The target is a plasmid stabilization protein from Chitinophagaceae, or possibly one domain of it: MIKRKVTWTKSAIRQFNAAIEYIRQDSPHNAEKVKEKILEKVGALADDKVVHRKDPYKKDNDGHYLYFEVLKYRVVYYAEPGEVFIIRLRHTSMNPKNY

The starting binder is a nanobody: QVQLVESGGGLVQPGGSLRLSCAASGFSLSSEAILAVGWFRQAPGQGLEAVAAIYTYTGSTYYADSVKGRFTISRDNSKNTLYLQMNSLRAEDTAVYYCAAEHLRVYYYGGLEIYWGQGTLVTVSS

Here is the predicted structure of the unmutated complex.
Amino acid sequence: MIKRKVTWTKSAIRQFNAAIEYIRQDSPHNAEKVKEKILEKVGALADDKVVHRKDPYKKDNDGHYLYFEVLKYRVVYYAEPGEVFIIRLRHTSMNPKNY
Amino acid sequence: QVQLVESGGGLVQPGGSLRLSCAASGFSLSSEAILAVGWFRQAPGQGLEAVAAIYTYTGSTYYADSVKGRFTISRDNSKNTLYLQMNSLRAEDTAVYYCAAEHLRVYYYGGLEIYWGQGTLVTVSS
């Protein structure tokens, strides 16, 4: 039994799709590899024992905004009991932005 | 209920043309959660081969080398329908053609789900 739901916001879906399409222009094989790895790490969030660090770029972070990095992509999620929301995905080489 | 329904298959002579249609219901082909839409085929005794796709973010297309210049994928969002125009058909194009949509699974914890049609048979024979 999976312990919590993992939900993508519209903006996170757009960022994910944009990232994969960007990679595909250079290497279709690498695009598929990166897609699979990001989705593997996101899927692992269904286990509520998975714990990551607070997102330092979220203004007034109440402890619910957490992040991990995978293959130079930074993924931010909002965690509640029973559910996490994927809210932001950015390449780590992009200038950090507060939000 | 999510459904993809292909039509337009049949028997055609080499050099001929067919247009396949795939009508989607229960979801929108232009939804942001749909990462790609496309056509696959399976010839007798063969594995599945990706034929053509539209990637939804850029609208860019993919074609297998074996069909480039002969097949054209398109979609009509107002009819929620995907098309494959097949020209200059060859015996090697004989296969069951499947419409597919690659859906980012929101409910089932972040994985991909492929919506598949039932398939439509294309036979190219003199």

The site spans two kinds of surface. The target's helices present charged and polar residues, including Arg14, Asn17, Glu21, Arg24 and Lys35, alongside the hydrophobic Ile13, Phe16, Leu39 and Val42. Beside them, a target strand runs from Lys5 to Trp8. The nanobody's CDR1 and CDR2 loops face the helical surface, while CDR3 reaches the strand and also forms a salt bridge from its Glu102 to target Lys35.

Numbering is sequential along each chain and follows no antibody scheme. All structures and changes in binding here come from computation, not measurement. Each variant is made from, and compared with, the working design, meaning the best nanobody so far.

Ala33→Lys replaces a small CDR1 residue that only grazes target Ile13. The variant is predicted to bind more weakly and is set aside. Its position on the target is uncertain, but a long, charged side chain may fit poorly beside that hydrophobic residue.

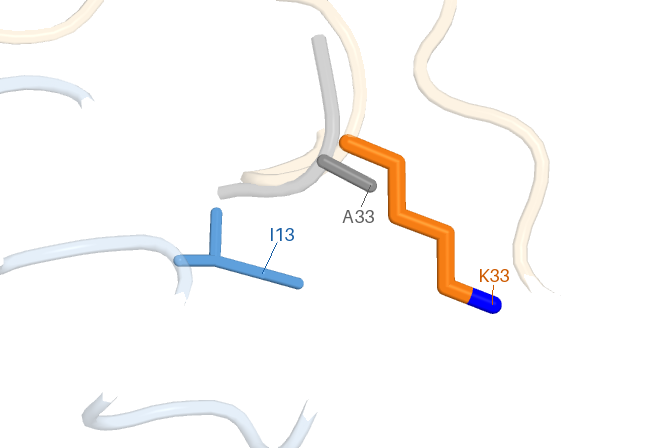
Ala33→Lys is shown beside target Ile13, with the old side chain gray, the new one orange and the target blue. Each close-up shows one of several predicted models, with close polar atoms joined by dashes; the text follows the consensus of the predictions, so the two can differ.

Ser60→Asn alters a CDR2 residue in marginal contact with target Glu21. Predicted binding is essentially unchanged, so serine stays. The asparagine finds no consistent partner, which suggests a position at the rim of the interface.

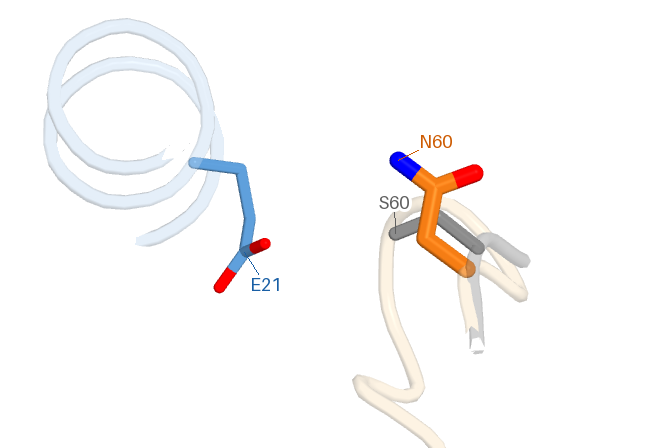
Ser60→Asn is shown with target Glu21.

Leu104→Asp changes a CDR3 residue that rests against target Trp8 and Phe16. The calculation strongly disfavors it. No reliable arrangement of the complex emerges, but the likely problem is that a carboxylate gives up water at great cost and gets little back from a nonpolar surface.

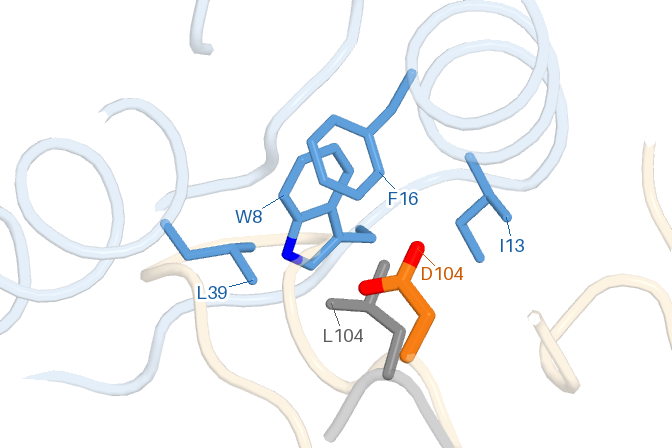
Leu104→Asp is overlaid on the earlier design's pose, among target Trp8, Ile13, Phe16 and Leu39.

Tyr55→Phe + Ser60→Asp + Leu112→His spans two loops. In CDR2, Tyr55 lies against target Glu21 and Arg24, and Ser60 brushes Glu21; in CDR3, Leu112 contacts target Leu39. Predicted binding is weaker, and the variant cannot be placed with confidence. A lost hydroxyl, an acid near the target's glutamate or a polar ring beside its leucine could each be responsible.

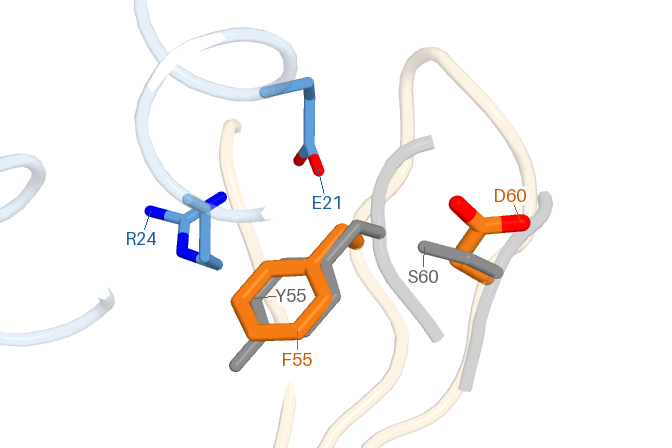
Tyr55→Phe + Ser60→Asp is shown with target Glu21 and Arg24.

Tyr57→Arg exchanges a CDR2 ring that covers target Asn17, Ala18 and Glu21. The substitution is predicted to diminish binding and leaves the contacts uncertain. Although arginine could in principle pair with the glutamate, it probably cannot match a broad ring lying against the helix.

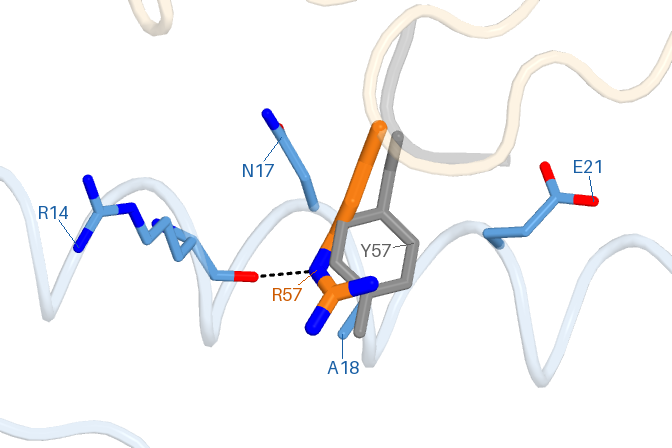
Tyr57→Arg is shown with target Arg14, Asn17, Ala18 and Glu21.

Tyr55→Glu puts an acid in place of the ring that meets target Glu21 and Arg24. This variant is disfavored by the calculation and yields no dependable structure. Any attraction to the arginine may be outweighed by lost packing and repulsion from the neighboring glutamate.

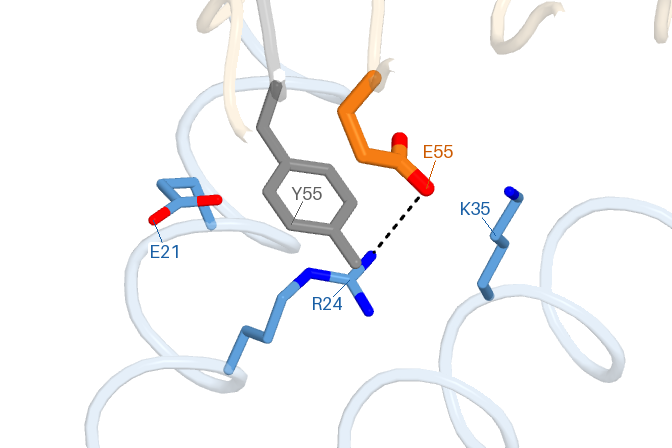
Tyr55→Glu is shown with target Glu21, Arg24 and Lys35.

Leu35→Asn swaps a CDR1 residue lightly touching target Phe16 and Asn17 for a polar one of similar size. Predicted binding is weaker, so the starting sequence remains the working design. The new contacts are unresolved, and the faint old ones explain little; perhaps the leucine helps support the binder's loops.

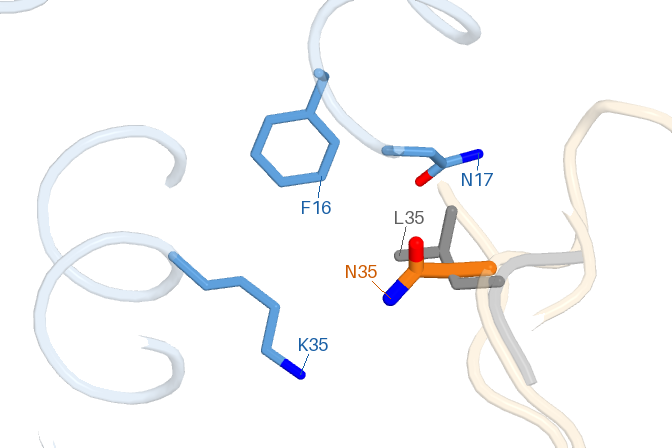
Leu35→Asn is shown with target Phe16, Asn17 and Lys35.

Thr58→Ser removes a methyl group from a CDR2 residue that sits against target Glu21. The variant is predicted to bind more tightly and becomes the working design. Ser58 hydrogen-bonds to that glutamate through both backbone and side chain, while binder Leu35 settles against target Asn17 and binder Leu104 against target Ile13. The smaller residue plausibly lets the loop aim its donors at the carboxylate.

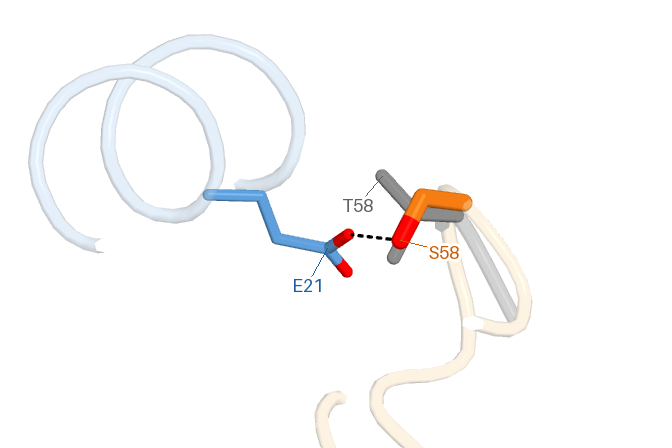
Thr58→Ser is shown with target Glu21.

Tyr55→Leu trades the ring against target Glu21 and Arg24 for a shorter aliphatic group. The calculation disfavors the trade. Leucine still meets Glu21 but no longer reaches Arg24, and target Asn17 loses its contact with binder Leu35 and a hydrogen bond from binder Thr56. Together with the glutamate result, this suggests that tyrosine's reach and shape matter here.

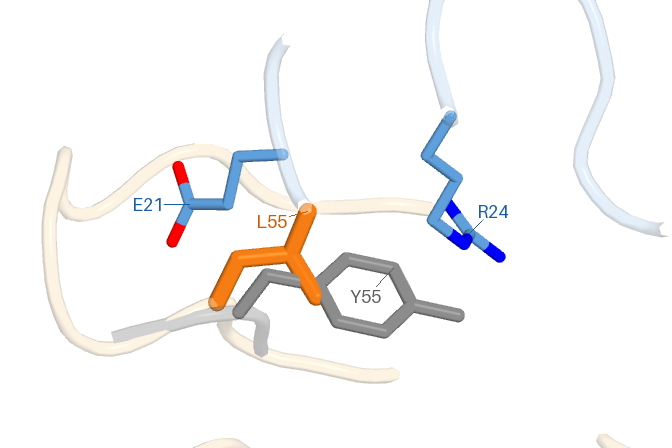
Tyr55→Leu is shown with target Glu21 and Arg24.

Tyr57→Phe takes the hydroxyl off a residue that lies over target Asn17, Ala18 and Glu21 and now also makes a backbone hydrogen bond to Glu21. The variant is predicted to bind more weakly. Phenylalanine contacts target Arg14, Asn17 and Ala18 but lets go of Glu21, which binder Ser58 and Ser60 engage further. The binder's Leu35 and Thr56 lose target Asn17, and its Leu104 loses target Phe16. The hydroxyl may help seat the ring, since aromatic character alone seems insufficient.

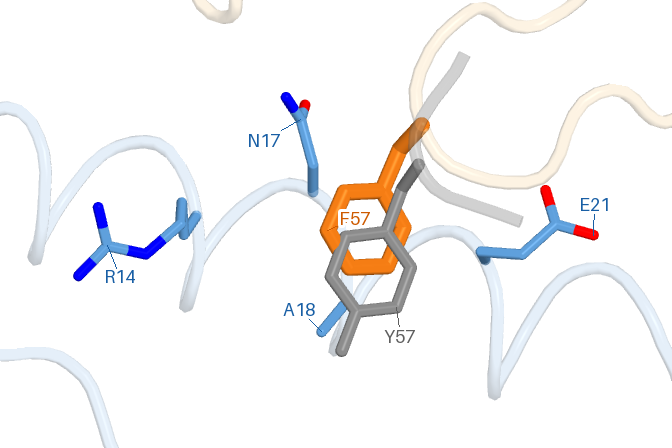
Tyr57→Phe is shown with target Arg14, Asn17, Ala18 and Glu21.

Tyr108→Gly removes the side chain of a CDR3 residue whose backbone hydrogen-bonds to that of target Val6. Predicted binding stays about the same, and the substitution is not adopted. Glycine keeps the bond, which probably explains why the ring is dispensable. Elsewhere, target Asn17 exchanges binder Leu35 and Thr56 for a backbone hydrogen bond with binder Glu32, binder Ser58 adds packing against target Glu21, and binder Tyr109 leaves target Ala46.

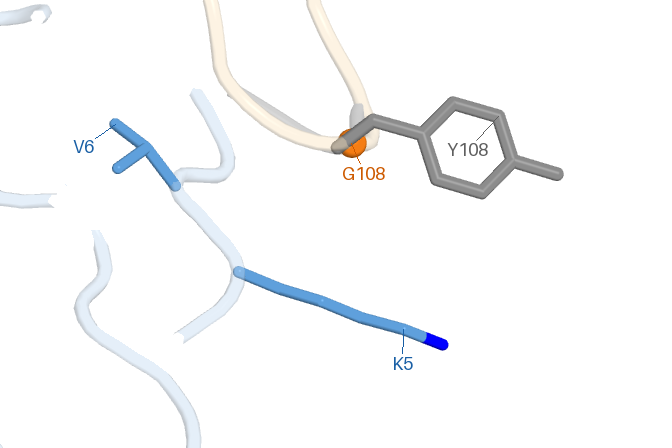
Tyr108→Gly is shown with target Lys5 and Val6.

Leu104→Asp is next made in the Ser58 background, where the leucine touches target Ile13 as well as Trp8 and Phe16. Predicted binding is far weaker, with no trustworthy placement of the nanobody. The same result in two backgrounds supports the idea that this hydrophobic patch tolerates an acid poorly.

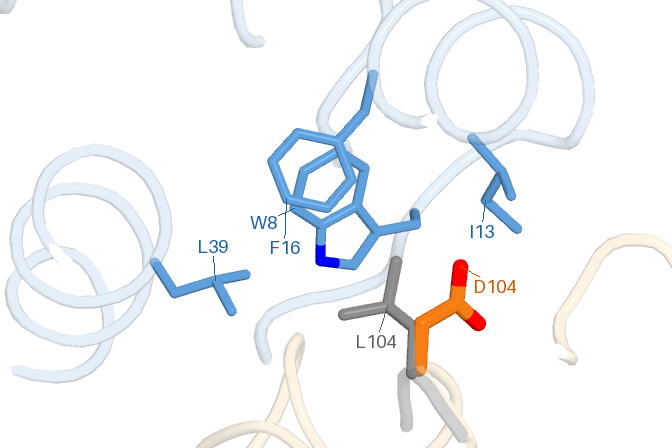
Leu104→Asp is superimposed on the earlier design's pose, with target Trp8, Ile13, Phe16 and Leu39.

Leu104→Tyr + Tyr107→Asp + Tyr109→Lys reworks CDR3. The original residues contact, respectively, the target's Trp8, Ile13 and Phe16 patch, its Thr7, and its Lys3, Arg4 and Ala46. The combination is predicted to diminish binding greatly, and its geometry is unresolved. Tyrosine might crowd the patch, aspartate might sacrifice packing, and lysine might be repelled by the target's basic residues, but these effects cannot be separated.

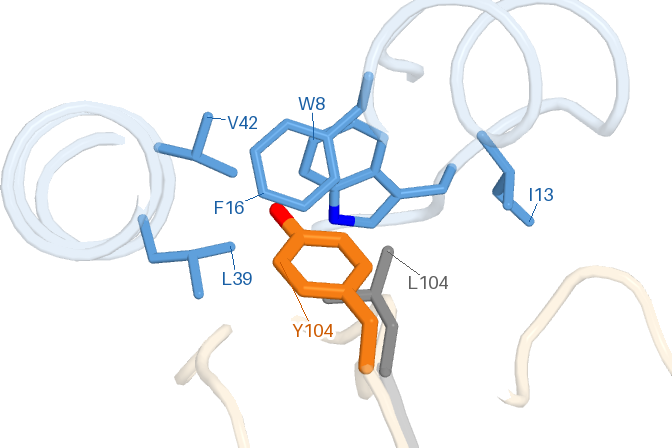
Leu104→Tyr is laid onto the earlier design's pose, with target Trp8, Ile13, Phe16, Leu39 and Val42.

Tyr57→Asp places a short acid where tyrosine covers target Asn17, Ala18 and Glu21 and bonds to Glu21 through its backbone. The variant is predicted to bind much more weakly. There is no reliable structure to inspect, but aspartate likely both forfeits the ring's packing and repels the glutamate.

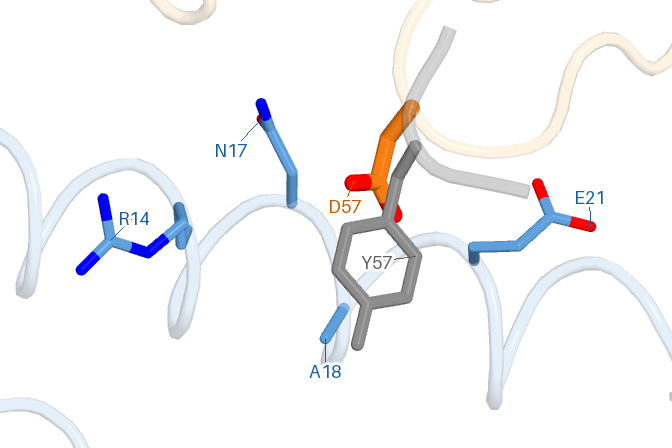
Tyr57→Asp is shown with target Arg14, Asn17, Ala18 and Glu21.

Ser58→Lys + Val106→Leu + Tyr107→Ile involves both surfaces. Binder Ser58 hydrogen-bonds to target Glu21. In CDR3, Val106 pairs its backbone with that of target Trp8 and contacts Trp8 and Ile13, while Tyr107 leans on target Thr7. The calculation disfavors the set and leaves its contacts uncertain. Losing the serine's hydroxyl or changing the fit along the strand could account for this, though no substitution is tested alone.

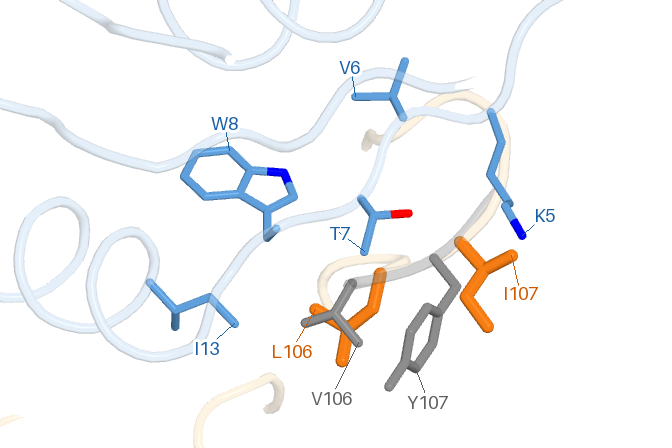
Val106→Leu + Tyr107→Ile is shown with target Lys5, Val6, Thr7, Trp8 and Ile13.

Glu32→Asp + Tyr108→Gly + Leu112→Val makes three residues smaller. In CDR1, Glu32 lies against target Arg14 and forms a salt bridge with it. Binder Tyr108 pairs with the backbone of target Val6, and binder Leu112 now only skims target Lys35 and Leu39. Predicted binding is far stronger, and all three substitutions enter the working design.

Asp32 keeps the salt bridge and adds a backbone hydrogen bond to target Asn17, Gly108 retains its pairing, and Val112 just reaches target Leu39. Binder Ser58 and Ser60 gain contacts with target Glu21, while binder Leu35 and Thr56 release target Asn17 and binder Leu104 releases target Phe16. Since Tyr108→Gly alone makes little difference, the gain probably needs one or both of the other substitutions. The contacts do not explain its size, because similar shifts occur in variants that bring no benefit.

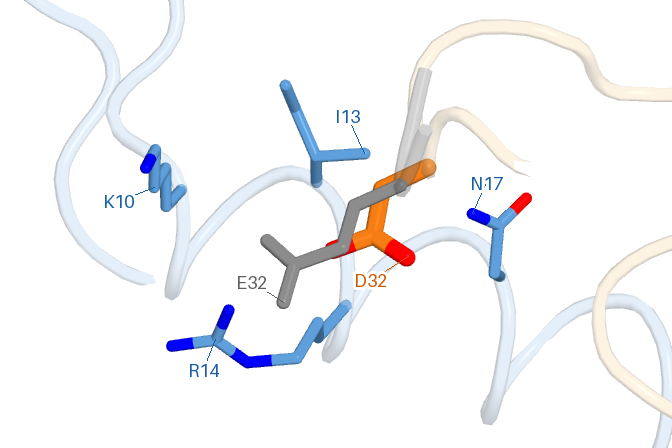
Glu32→Asp is shown with target Lys10, Ile13, Arg14 and Asn17.

Gly110→Phe adds a large ring at a CDR3 position that scarcely meets target Val6. It is predicted to boost binding and is kept. Phe110 nestles against target Val6, Leu39, Val42 and Gly43. Covering this nonpolar surface between strand and helix apparently outweighs the loss of contact between binder Leu104 and target Ile13, and between binder Tyr109 and target Ala46.

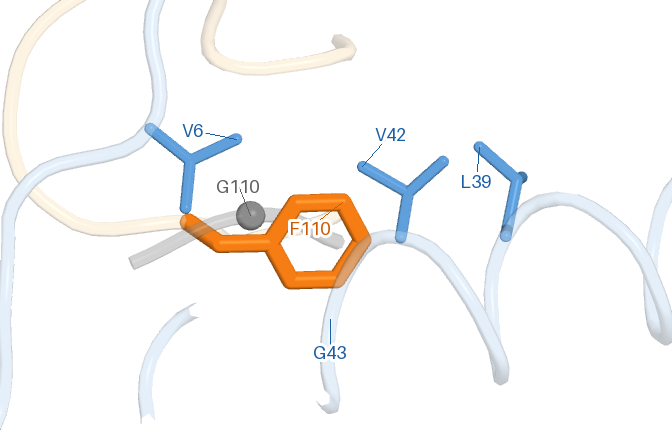
Gly110→Phe is shown with target Val6, Leu39, Val42 and Gly43.

The best design overall carries Glu32→Asp + Thr58→Ser + Tyr108→Gly + Gly110→Phe + Leu112→Val. Its interface is modelled with confidence, and it is predicted to bind far more tightly than the starting nanobody. Its sequence is: QVQLVESGGGLVQPGGSLRLSCAASGFSLSSDAILAVGWFRQAPGQGLEAVAAIYTYSGSTYYADSVKGRFTISRDNSKNTLYLQMNSLRAEDTAVYYCAAEHLRVYGYFGVEIYWGQGTLVTVSS

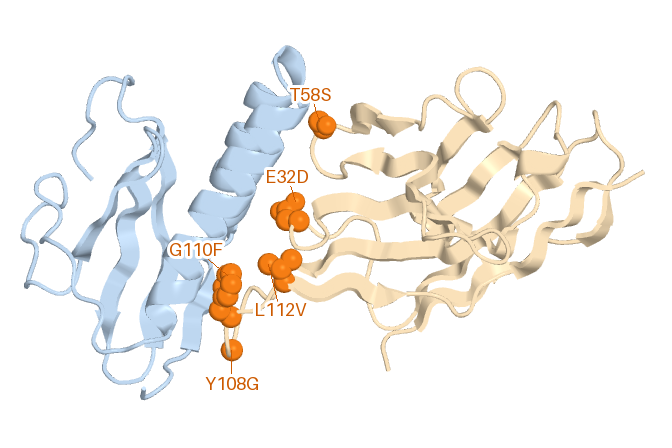
The whole final complex is shown with the target pale blue, the binder pale orange and the side chains that differ from the start as orange spheres.

Along the target's helices, the predictions favor binder tyrosines at 55 and 57 and a small hydrogen-bond donor, serine, at 58, all gathered around target Glu21. The best design also pairs its acidic Asp32 and Glu102 with target Arg14 and Lys35, although neither salt bridge is tested in isolation.

Along the strand, the favored CDR3 pairs the backbones of Val106 and Gly108 with target Trp8 and Val6, needing no side chain at 108, while its Tyr107 and Tyr109 cover target Thr7 and Lys3 to Lys5. The predictions favor hydrophobic side chains beside this pairing: leucine at 104 against target Trp8, and phenylalanine at 110 between strand and helix. Above all, they argue against aspartate at binder positions 57 and 104. They also disfavor the other tested replacements of Tyr55 and Tyr57, lysine at 33 and asparagine at 35. A nearby opposite charge on this target appears to be a poor reason to give up a well-seated ring.